# Side-chain replacements in a minibinder against CheD

The target was the chemotaxis protein CheD from Pseudomonadota.

Target sequence: MQPMILEPLGPLHTLHPGDVVCAERGDRFETLLGSCVAIVLTDPRRTVGAMCHIVHASRAVAGVAETGAYAEVALDTMYALLRARGIEPTQCLAYVYGGGNMFPSLFTTAHVGERNARWALDALAQDGVQVLFHDLGGQRYRRLSWTVGPEAPQVTAVPI

Starting binder sequence: MKIEIKNKYKKLKEENVNDKYRLYKATDKDGILYIRLYATDNERVIIDLYVLPDSKEIDKIFKKVIKELKKR

Predicted structure:
């Protein structure tokens, strides 16, 4: 696997809460993260990439929703999309971002952002997926952008 | 390929906190309650402040977040 796409401007995929995307080298992903968490997966040769935007680490109190807003569904969907492209998820590299809380004094129990972040790291570890980097928690909201390829995702703070 | 999620939010309450912030209380089909922040000076970015479904707690947090946002 040789050619790197250094400058091509592939399609831009803007992820909203619950979205899951999987695309080829050169495609661009963008999302905004408050308490939600994004998981980025890519094969070691950086030929394919997937991203999700999860809202809930646990199932809803009501009936279980079958959407990518729920962490288990999002991750399972990412794995299925990668497998459809011949990429085994356990061989992927991961990046994890989000889980912020700008008002830590207002929440008397563990904030949803902390639960999402912990779930994501635990789930990837349990599945044997290597996490190369994470930027989680804290009093910050994040703009995440990534081009499928050799560069790591870029994160900037969202001013509030 | 992008998989679009059909779960839609329903706005229950809106507070125009100031010229920089609007705060929403919202719900979805599953009855989950959300507090959502729209920060207009951040290029119209919507940033979710999510709270698990406990209706007594969400109203307290909604009021407290409004007070915190007014300080900004």
């Amino acid at each position: 696997m040789q050619p790197m796409i250094l400058e091509p401007l592939g399609p831009l995929h803007t992820l909203h809460p619950g979205d899951v995307v999987c695309a080829e080298r050169g495609d661009r992903f963008e999302t905004l993260l408050g308490s939600c968490v994004a998981i980025v997966l890519t094969d070691p040769r950086r030929t394919v990439g997937a991203m999700c935007h999860i809202v809930h680490a646990s199932r809803a109190v009501a009936g279980v929703a079958e959407t990518g807003a729920y962490a288990e569904v999002a991750l399972d969907t990412m794995y299925a999309l990668l497998r459809a492209r011949g990429i085994e998820p356990t061989q992927c590299l991961a990046y994890v971002y989000g889980g912020g809380n700008m008002f830590p004094s207002l929440f008397t129990t563990a904030h949803v952002g902390e639960r999402n972040a912990r779930w994501a790291l635990d789930a990837l570890a349990q599945d044997g997926v290597q996490v190369l980097f994470h930027d989680l928690g804290g009093q910050r909201y994040r703009r995440l952008s990534w081009t499928v390829g050799p560069e790591a995702p870029q994160v900037t703070a969202v001013p509030i | 390929m992008k998989i679009e999620i059909k779960n839609k939010y329903k706005k229950l309450k809106e507070e125009n906190v100031n010229d920089k912030y609007r705060l929403y209380k919202a719900t979805d089909k599953d009855g989950i309650l959300y507090i959502r922040l729209y920060a207009t000076d951040n290029e119209r970015v919507i940033i979710d402040l999510y709270v698990l479904p406990d209706s007594k707690e969400i109203d307290k947090i909604f009021k407290k977040v409004i007070k915190e946002l007014k300080k900004r």

All structures and binding outcomes described here were predicted by computation, not measured.

Round 1. The binder received phenylalanine in place of Tyr21, a third-strand residue that lay against target Ile160 and hydrogen-bonded to its backbone. The replacement seemed to leave predicted affinity higher, and the variant became the parent sequence. Phe21 kept the packing without the bond, suggesting that the ring mattered more than its hydroxyl.

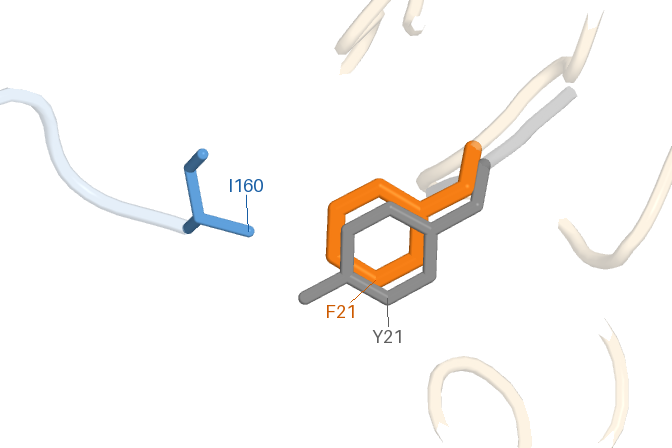
Phenylalanine in place of binder Tyr21 beside target Ile160, with the old side chain gray, the new one orange and the target blue. These views use one predicted model apiece and draw its polar contacts as dashes; the text goes by what most predictions agree on, which may be fewer bonds.

Round 2. Tyrosine was tried in place of Val51, which packed from the binder's fifth strand against target His56 and Val112. The variant ranked below the parent sequence in predicted binding and was dropped. Tyr51 met target Pro17, Cys36 and Val55 instead, so in these surroundings the larger ring apparently did not fit the valine's site.

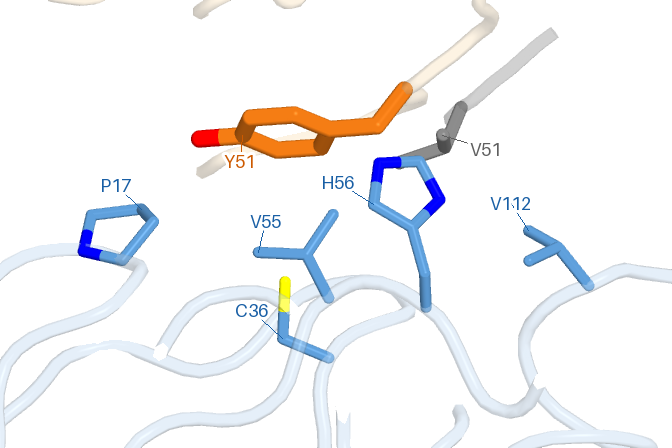
Tyrosine in place of binder Val51, with target Pro17, Cys36, Val55, His56 and Val112.

Round 3. The binder took isoleucine in place of Tyr9, a loop residue grazing target Pro17, and tryptophan in place of Leu37, a fourth-strand residue against target Ile160. Modelled association was disfavored relative to the parent sequence, which was retained. Ile9 had no steady contact, while Trp37 reached target Met102, Phe103 and Ile160. Binder Asp48 lost its backbone pairing with target Ser35, perhaps the price of accommodating the bulky indole.

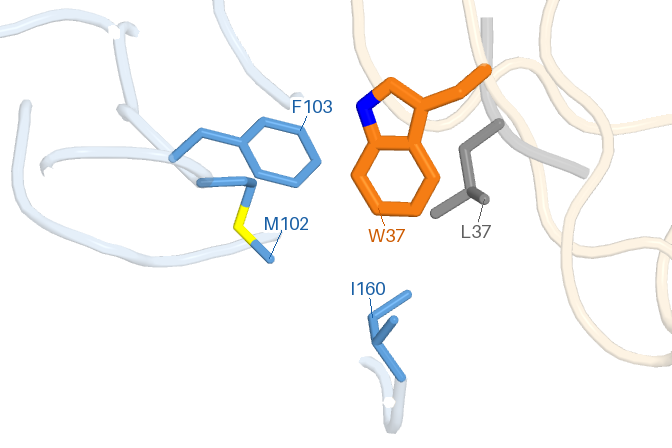
Tryptophan in place of binder Leu37, with target Met102, Phe103 and Ile160.

Round 4. Isoleucine in place of binder Tyr9, near target Pro17, was paired with tyrosine in place of the terminal Arg72, which rested on target Phe103. The binder was predicted to bind less tightly, and neither replacement was kept. No reliable complex emerged to explain why.

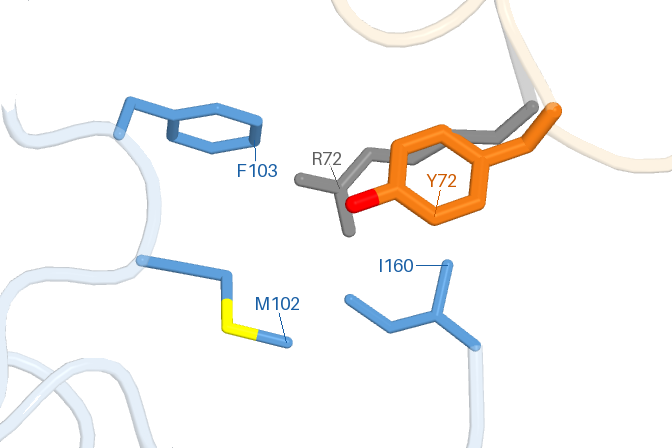
Tyrosine in place of binder Arg72, with target Met102, Phe103 and Ile160.

Round 5. The binder's fifth strand received tyrosine in place of Val45, which touched target Leu32, and asparagine in place of Asp48, whose backbone paired with target Ser35. The pair improved predicted binding and was carried forward. Tyr45 spanned target Leu32 and Val158, Asn48 added a hydrogen bond to target Ser35, and binder Ile47 gained packing on target Leu32. Broader nonpolar cover or removal of the charge could have helped, but neither was tested alone.

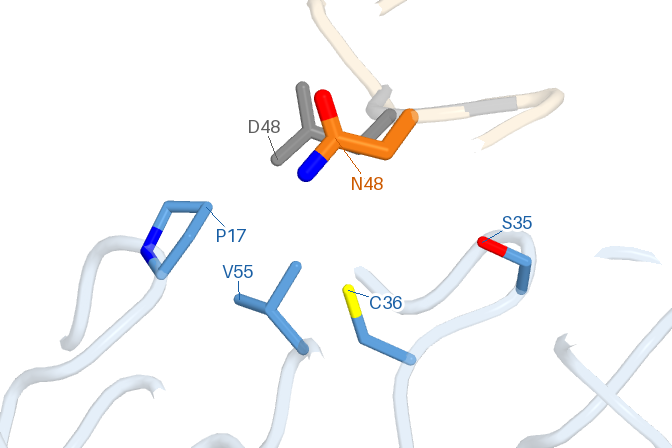
Asparagine in place of binder Asp48, with target Pro17, Ser35, Cys36 and Val55.

Round 6. The same strand took threonine in place of Tyr50, which lay on target Phe107 and His111, and tyrosine in place of Val51, which touched target Val112. Per the model, the pair probably boosted affinity, and both entered the parent sequence. Thr50 retained target Phe107, while Tyr51 covered target His56 and Val112. A smaller neighbor may have let the ring settle as it had not in round 2, although the parent sequence had also changed.

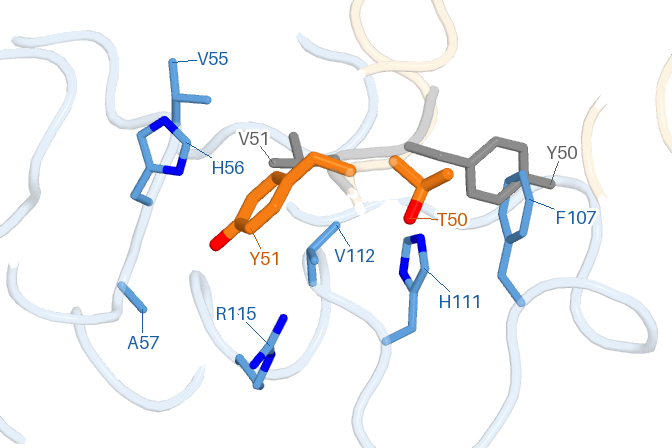
Threonine in place of binder Tyr50 and tyrosine in place of Val51, with target His56, Phe107, His111 and Val112.

Round 7. Isoleucine was put in place of binder Leu49, a fifth-strand residue that touched target Phe103, Phe107 and Tyr141 and made a backbone hydrogen bond with His111. This appeared to leave computed affinity far lower, and leucine stayed. The binder could not be placed with confidence, so the cause remained unclear.

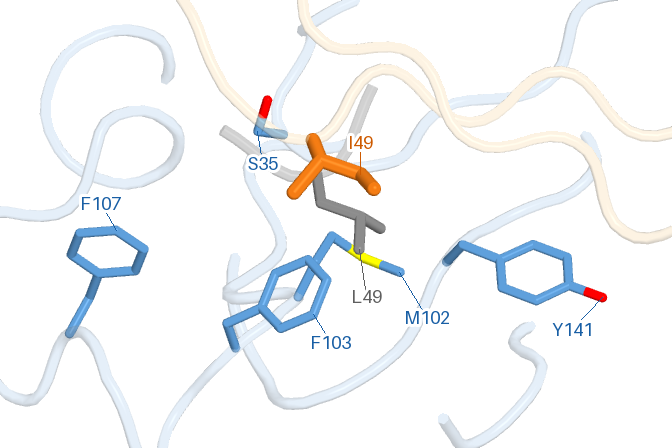
Isoleucine in place of binder Leu49, with target Phe103, Phe107 and Tyr141.

Round 8. The binder carried isoleucine in place of Phe21, its third-strand contact with target Ile160. It ranked far below the parent sequence in predicted binding and was discarded. No dependable pose was found, but a branched aliphatic group may have been a poor substitute for the broad aromatic face.

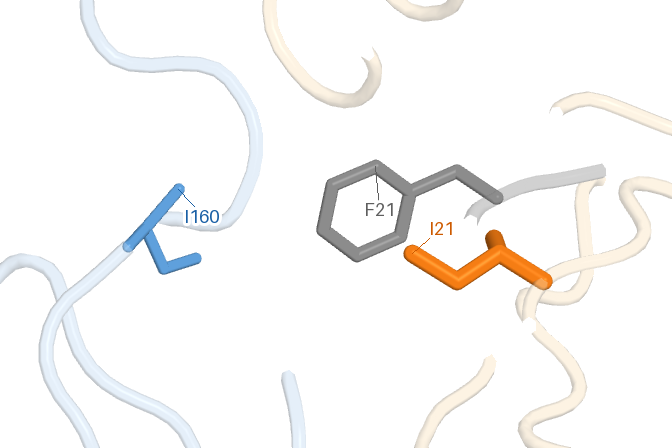
Isoleucine in place of binder Phe21, with target Ile160.

Round 9. Glycine went in place of Ile5, a binder loop residue that touched target Thr67 and made a backbone hydrogen bond with Asp19. Predicted association was favored over the parent sequence, and glycine was adopted. Gly5 gave up the packing, kept the bond and gained a backbone pairing with target Gly18. Its flexibility plausibly let the first strand's pairing with the target extend into the loop.

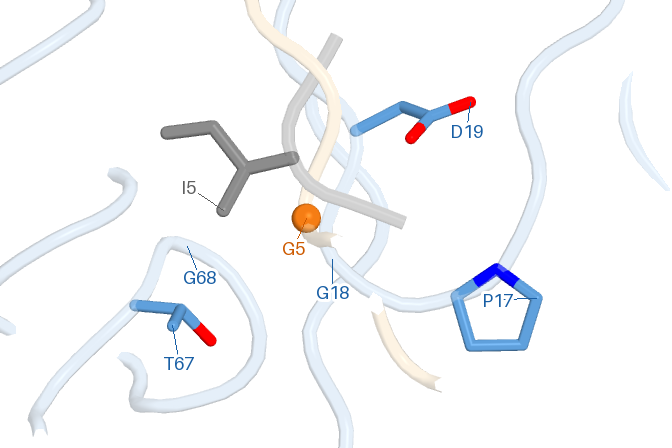
Glycine in place of binder Ile5, with target Gly18, Asp19 and Thr67.

Round 10. The binder took histidine in place of fourth-strand Tyr34, which packed and hydrogen-bonded with target His56, and isoleucine in place of Leu49, then resting on target Tyr141. In the model it bound far less tightly, and the parent sequence stood. His34 only brushed target Val55 and His56, Ile49 shifted to target Met102 and Phe103, and binder Phe21 left target Ile160. The shorter ring may have loosened the hold on His56, though its effect was not isolated.

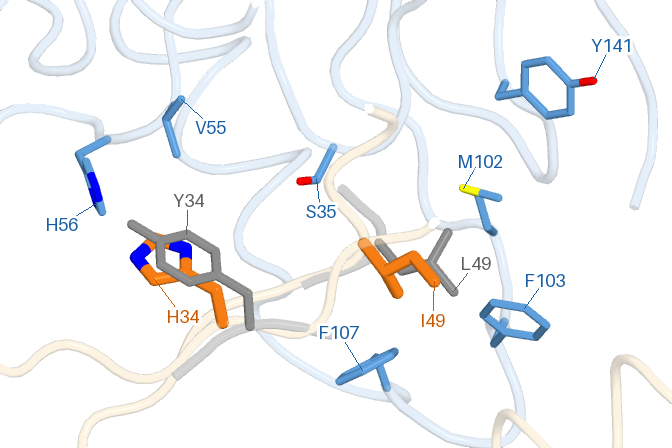
Histidine in place of binder Tyr34 and isoleucine in place of Leu49, with target His56, Met102, Phe103 and Tyr141.

Round 11. Isoleucine in place of second-strand Val17 accompanied glutamate in place of helical Lys63, two binder positions without steady target contact. The pair greatly impaired predicted binding and was dropped. There was no trustworthy pose, and the contacts offered no explanation.

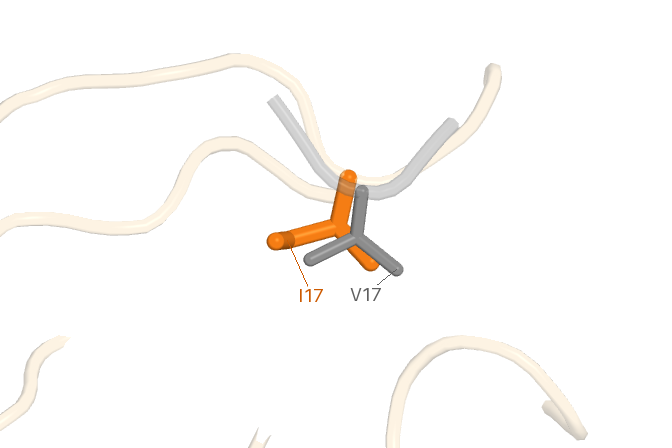
Isoleucine in place of binder Val17, laid onto the earlier pose, with no target residue close enough to draw.

Round 12. The binder received asparagine in place of loop residue Asp30, which touched target Val64 and hydrogen-bonded to Tyr70, and isoleucine in place of Leu49, against target Tyr141. Per the model, affinity probably changed little, and the parent sequence was kept. Asn30 only skimmed its former partners, while Ile49 moved to target Phe103 and preserved backbone bonds with target Ser35 and His111. Those bonds may explain why isoleucine was tolerated in this setting.

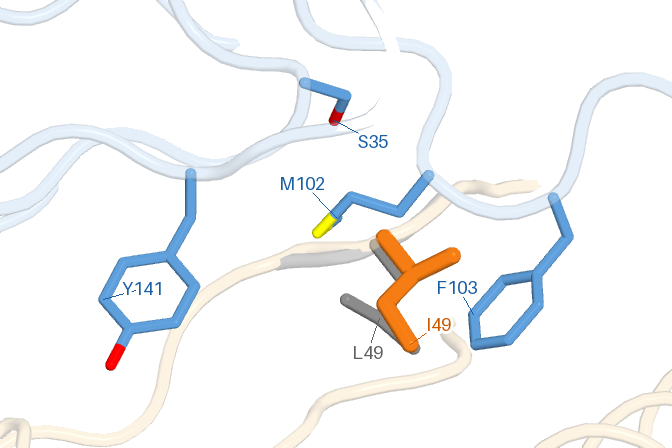
Isoleucine in place of binder Leu49, with target Ser35, Met102, Phe103 and Tyr141.

Round 13. Isoleucine in place of binder Asn7, a loop residue grazing target Pro17, Thr67 and Ala69, joined isoleucine in place of Leu49, beside target Tyr141. Predicted affinity seemed to stay about where it was, and neither was adopted. Ile7 packed against target Val55 and Ala69, and Ile49 again traded target Tyr141 for Phe103. The cost of isoleucine at position 49 thus appeared to depend on the surrounding sequence.

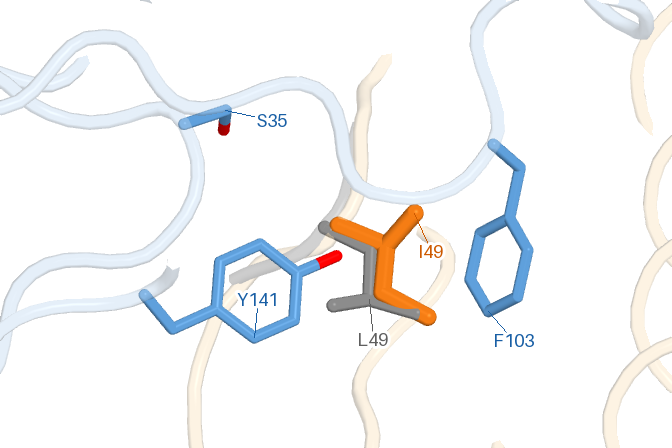
Isoleucine in place of binder Leu49, with target Ser35, Phe103 and Tyr141.

Round 14. Lysine was tried in place of Asn18, a second-strand binder residue with no lasting target contact. The variant ranked far below the parent sequence in modelled binding and was set aside. Lys18 found no steady partner either, yet binder Glu43 lost its salt bridge with target Arg143, and binder Tyr45 lost target Pro159. The effect was presumably indirect.

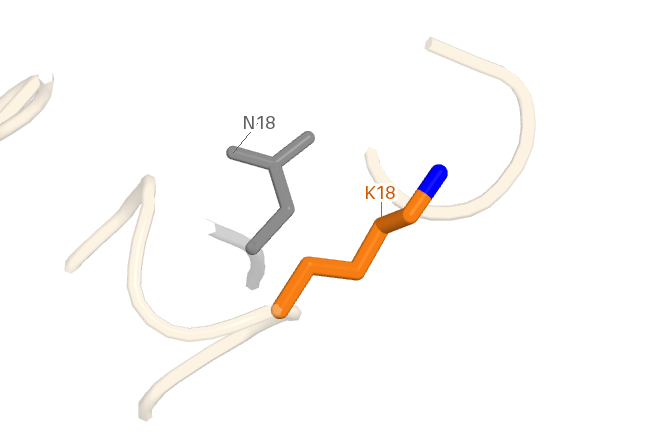
Lysine in place of binder Asn18, with no target residue close enough to draw.

Round 15. A binder loop took arginine in place of Asn7, which brushed target Pro17, Thr67 and Ala69, and lysine in place of Tyr9, by then packed against target Pro17. Computed association was strongly disfavored, and the parent sequence remained. Arg7 made only glancing contacts and Lys9 no steady ones, while binder Asp30 and Tyr45 lost hydrogen bonds to target Tyr70 and Pro159. Flexible cations may have suited this uncharged patch poorly.

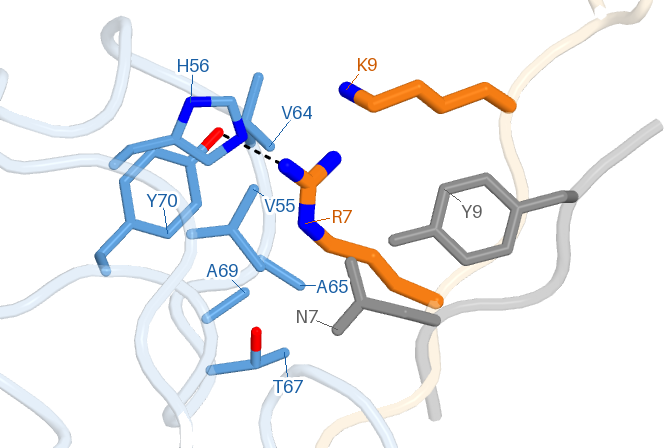
Arginine in place of binder Asn7 and lysine in place of Tyr9, with target Val64, Ala65, Thr67 and Ala69.

Round 16. The binder carried arginine in place of Met1, which paired with target Cys22 and touched Leu81, and histidine in place of fifth-strand Ile47, which lay against target Leu32, Gly34 and Tyr141. It was predicted to bind much less tightly and was not kept. Arg1 retained only the backbone pairing, and His47 only target Tyr141. Both put polar groups on largely nonpolar surfaces, so either could have been responsible.

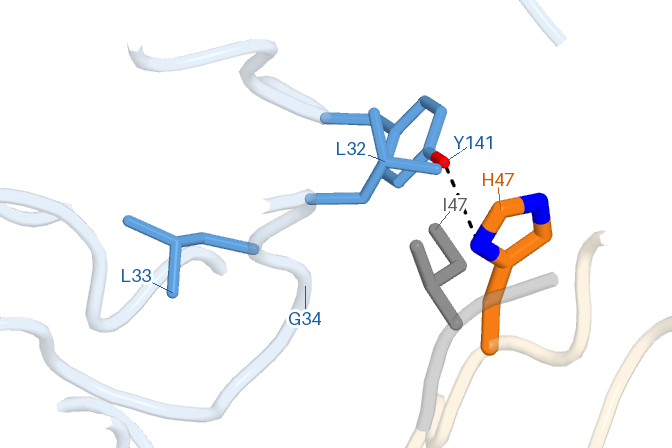
Histidine in place of binder Ile47, with target Leu32, Leu33, Gly34 and Tyr141.

Round 17. Asparagine in place of binder Tyr34, the partner of target His56, came with tryptophan in place of loop residue Glu43, which formed a salt bridge with target Arg143. Together they severely impaired predicted binding and were discarded. No reliable pose resulted, though losing either the ring or the charge was a plausible cause.

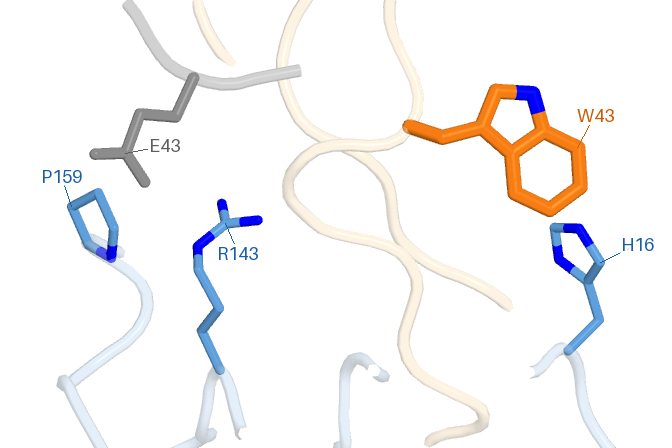
Tryptophan in place of binder Glu43, laid onto the earlier pose, with target His16, Arg143 and Pro159.

Round 18. The binder took arginine in place of loop residue Lys29, which grazed target Ala65, and leucine in place of Tyr45, which covered target Leu32, Val158, Pro159 and Ile160. Per the model, the pair probably lowered affinity, and it was dropped. Arg29 had no steady contact, Leu45 merely brushed target Tyr141, and the salt bridge to target Arg143 vanished. Leucine likely lacked the reach of tyrosine, as well as its hydrogen bond to the Pro159 backbone.

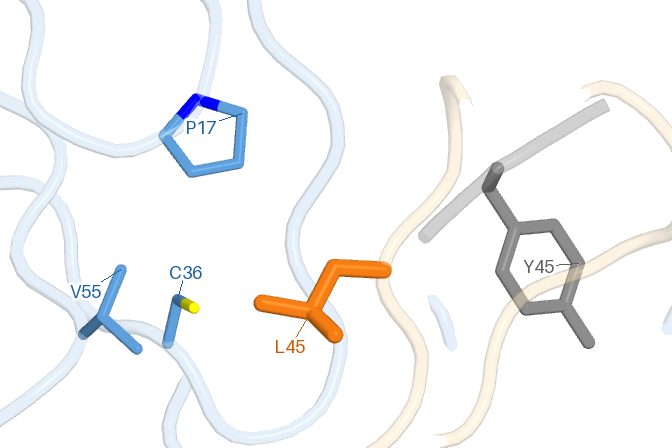
Leucine in place of binder Tyr45, with the old binder laid onto the new pose beside target Pro17, Cys36 and Val55.

Round 19. Tryptophan in place of binder Tyr45, on that same nonpolar patch, was combined with phenylalanine in place of helical Leu69, which touched target Phe103. The pair seemed to leave predicted affinity far lower and was not adopted. Trp45 only skimmed target Leu32 and Arg143, Phe69 moved to target Ile160, and the salt bridge was again lost. Bulk apparently could not substitute for fit, although the two effects were not separated.

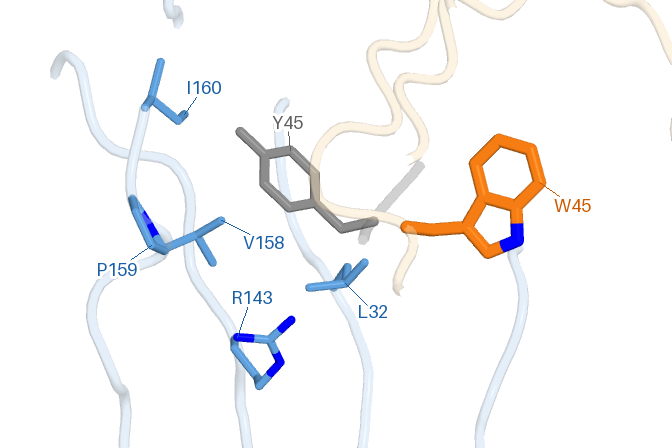
Tryptophan in place of binder Tyr45, with target Leu32, Arg143, Val158, Pro159 and Ile160.

The best design was the parent sequence established in round 9, carrying Gly5, Phe21, Tyr45, Asn48, Thr50 and Tyr51. It was predicted to bind far better than the starting binder, with a confidently modelled interface.

Final binder sequence: MKIEGKNKYKKLKEENVNDKFRLYKATDKDGILYIRLYATDNERYIINLTYLPDSKEIDKIFKKVIKELKKR

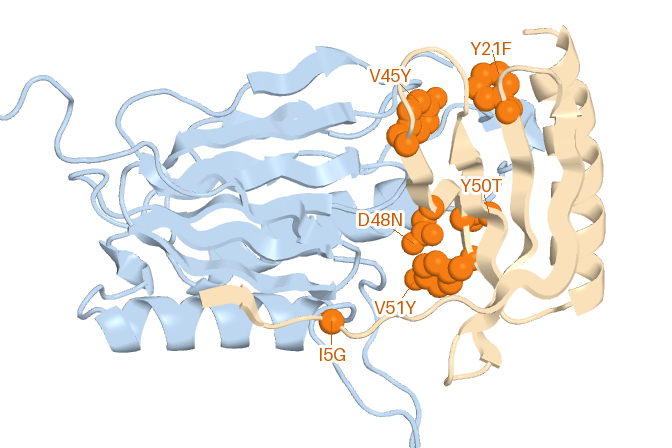
The final complex, with the target pale blue, the binder pale orange and side chains that differ from the start as orange spheres.

The predictions favored a binder that met CheD backbone to backbone in two places: binder Met1, Ile3 and a flexible Gly5 along target Cys22, Val20 and Gly18, and binder Asn48 at target Ser35. Around these they favored aromatic rings on the binder, with Phe21 on target Ile160, Tyr45 across target Leu32 and Val158 to Ile160, and Tyr34 and Tyr51 on target His56, the latter tyrosine beside a small Thr50. Aliphatic binder residues supplied further packing, Ile47 and Leu49 against target Tyr141, and helical Ile61, Val65 and Leu69 over target Phe107 and Phe103. An acidic binder Glu43 complemented target Arg143.

The predictions disfavored isoleucine at binder position 21 and lysine at 18, even though the latter had no steady target contact. On the weaker evidence of paired replacements, they also argued against polar groups at positions 1 and 47, positive charges at 7 and 9, tryptophan at 37 or 43, and giving up tyrosine at 9, 34 or 45.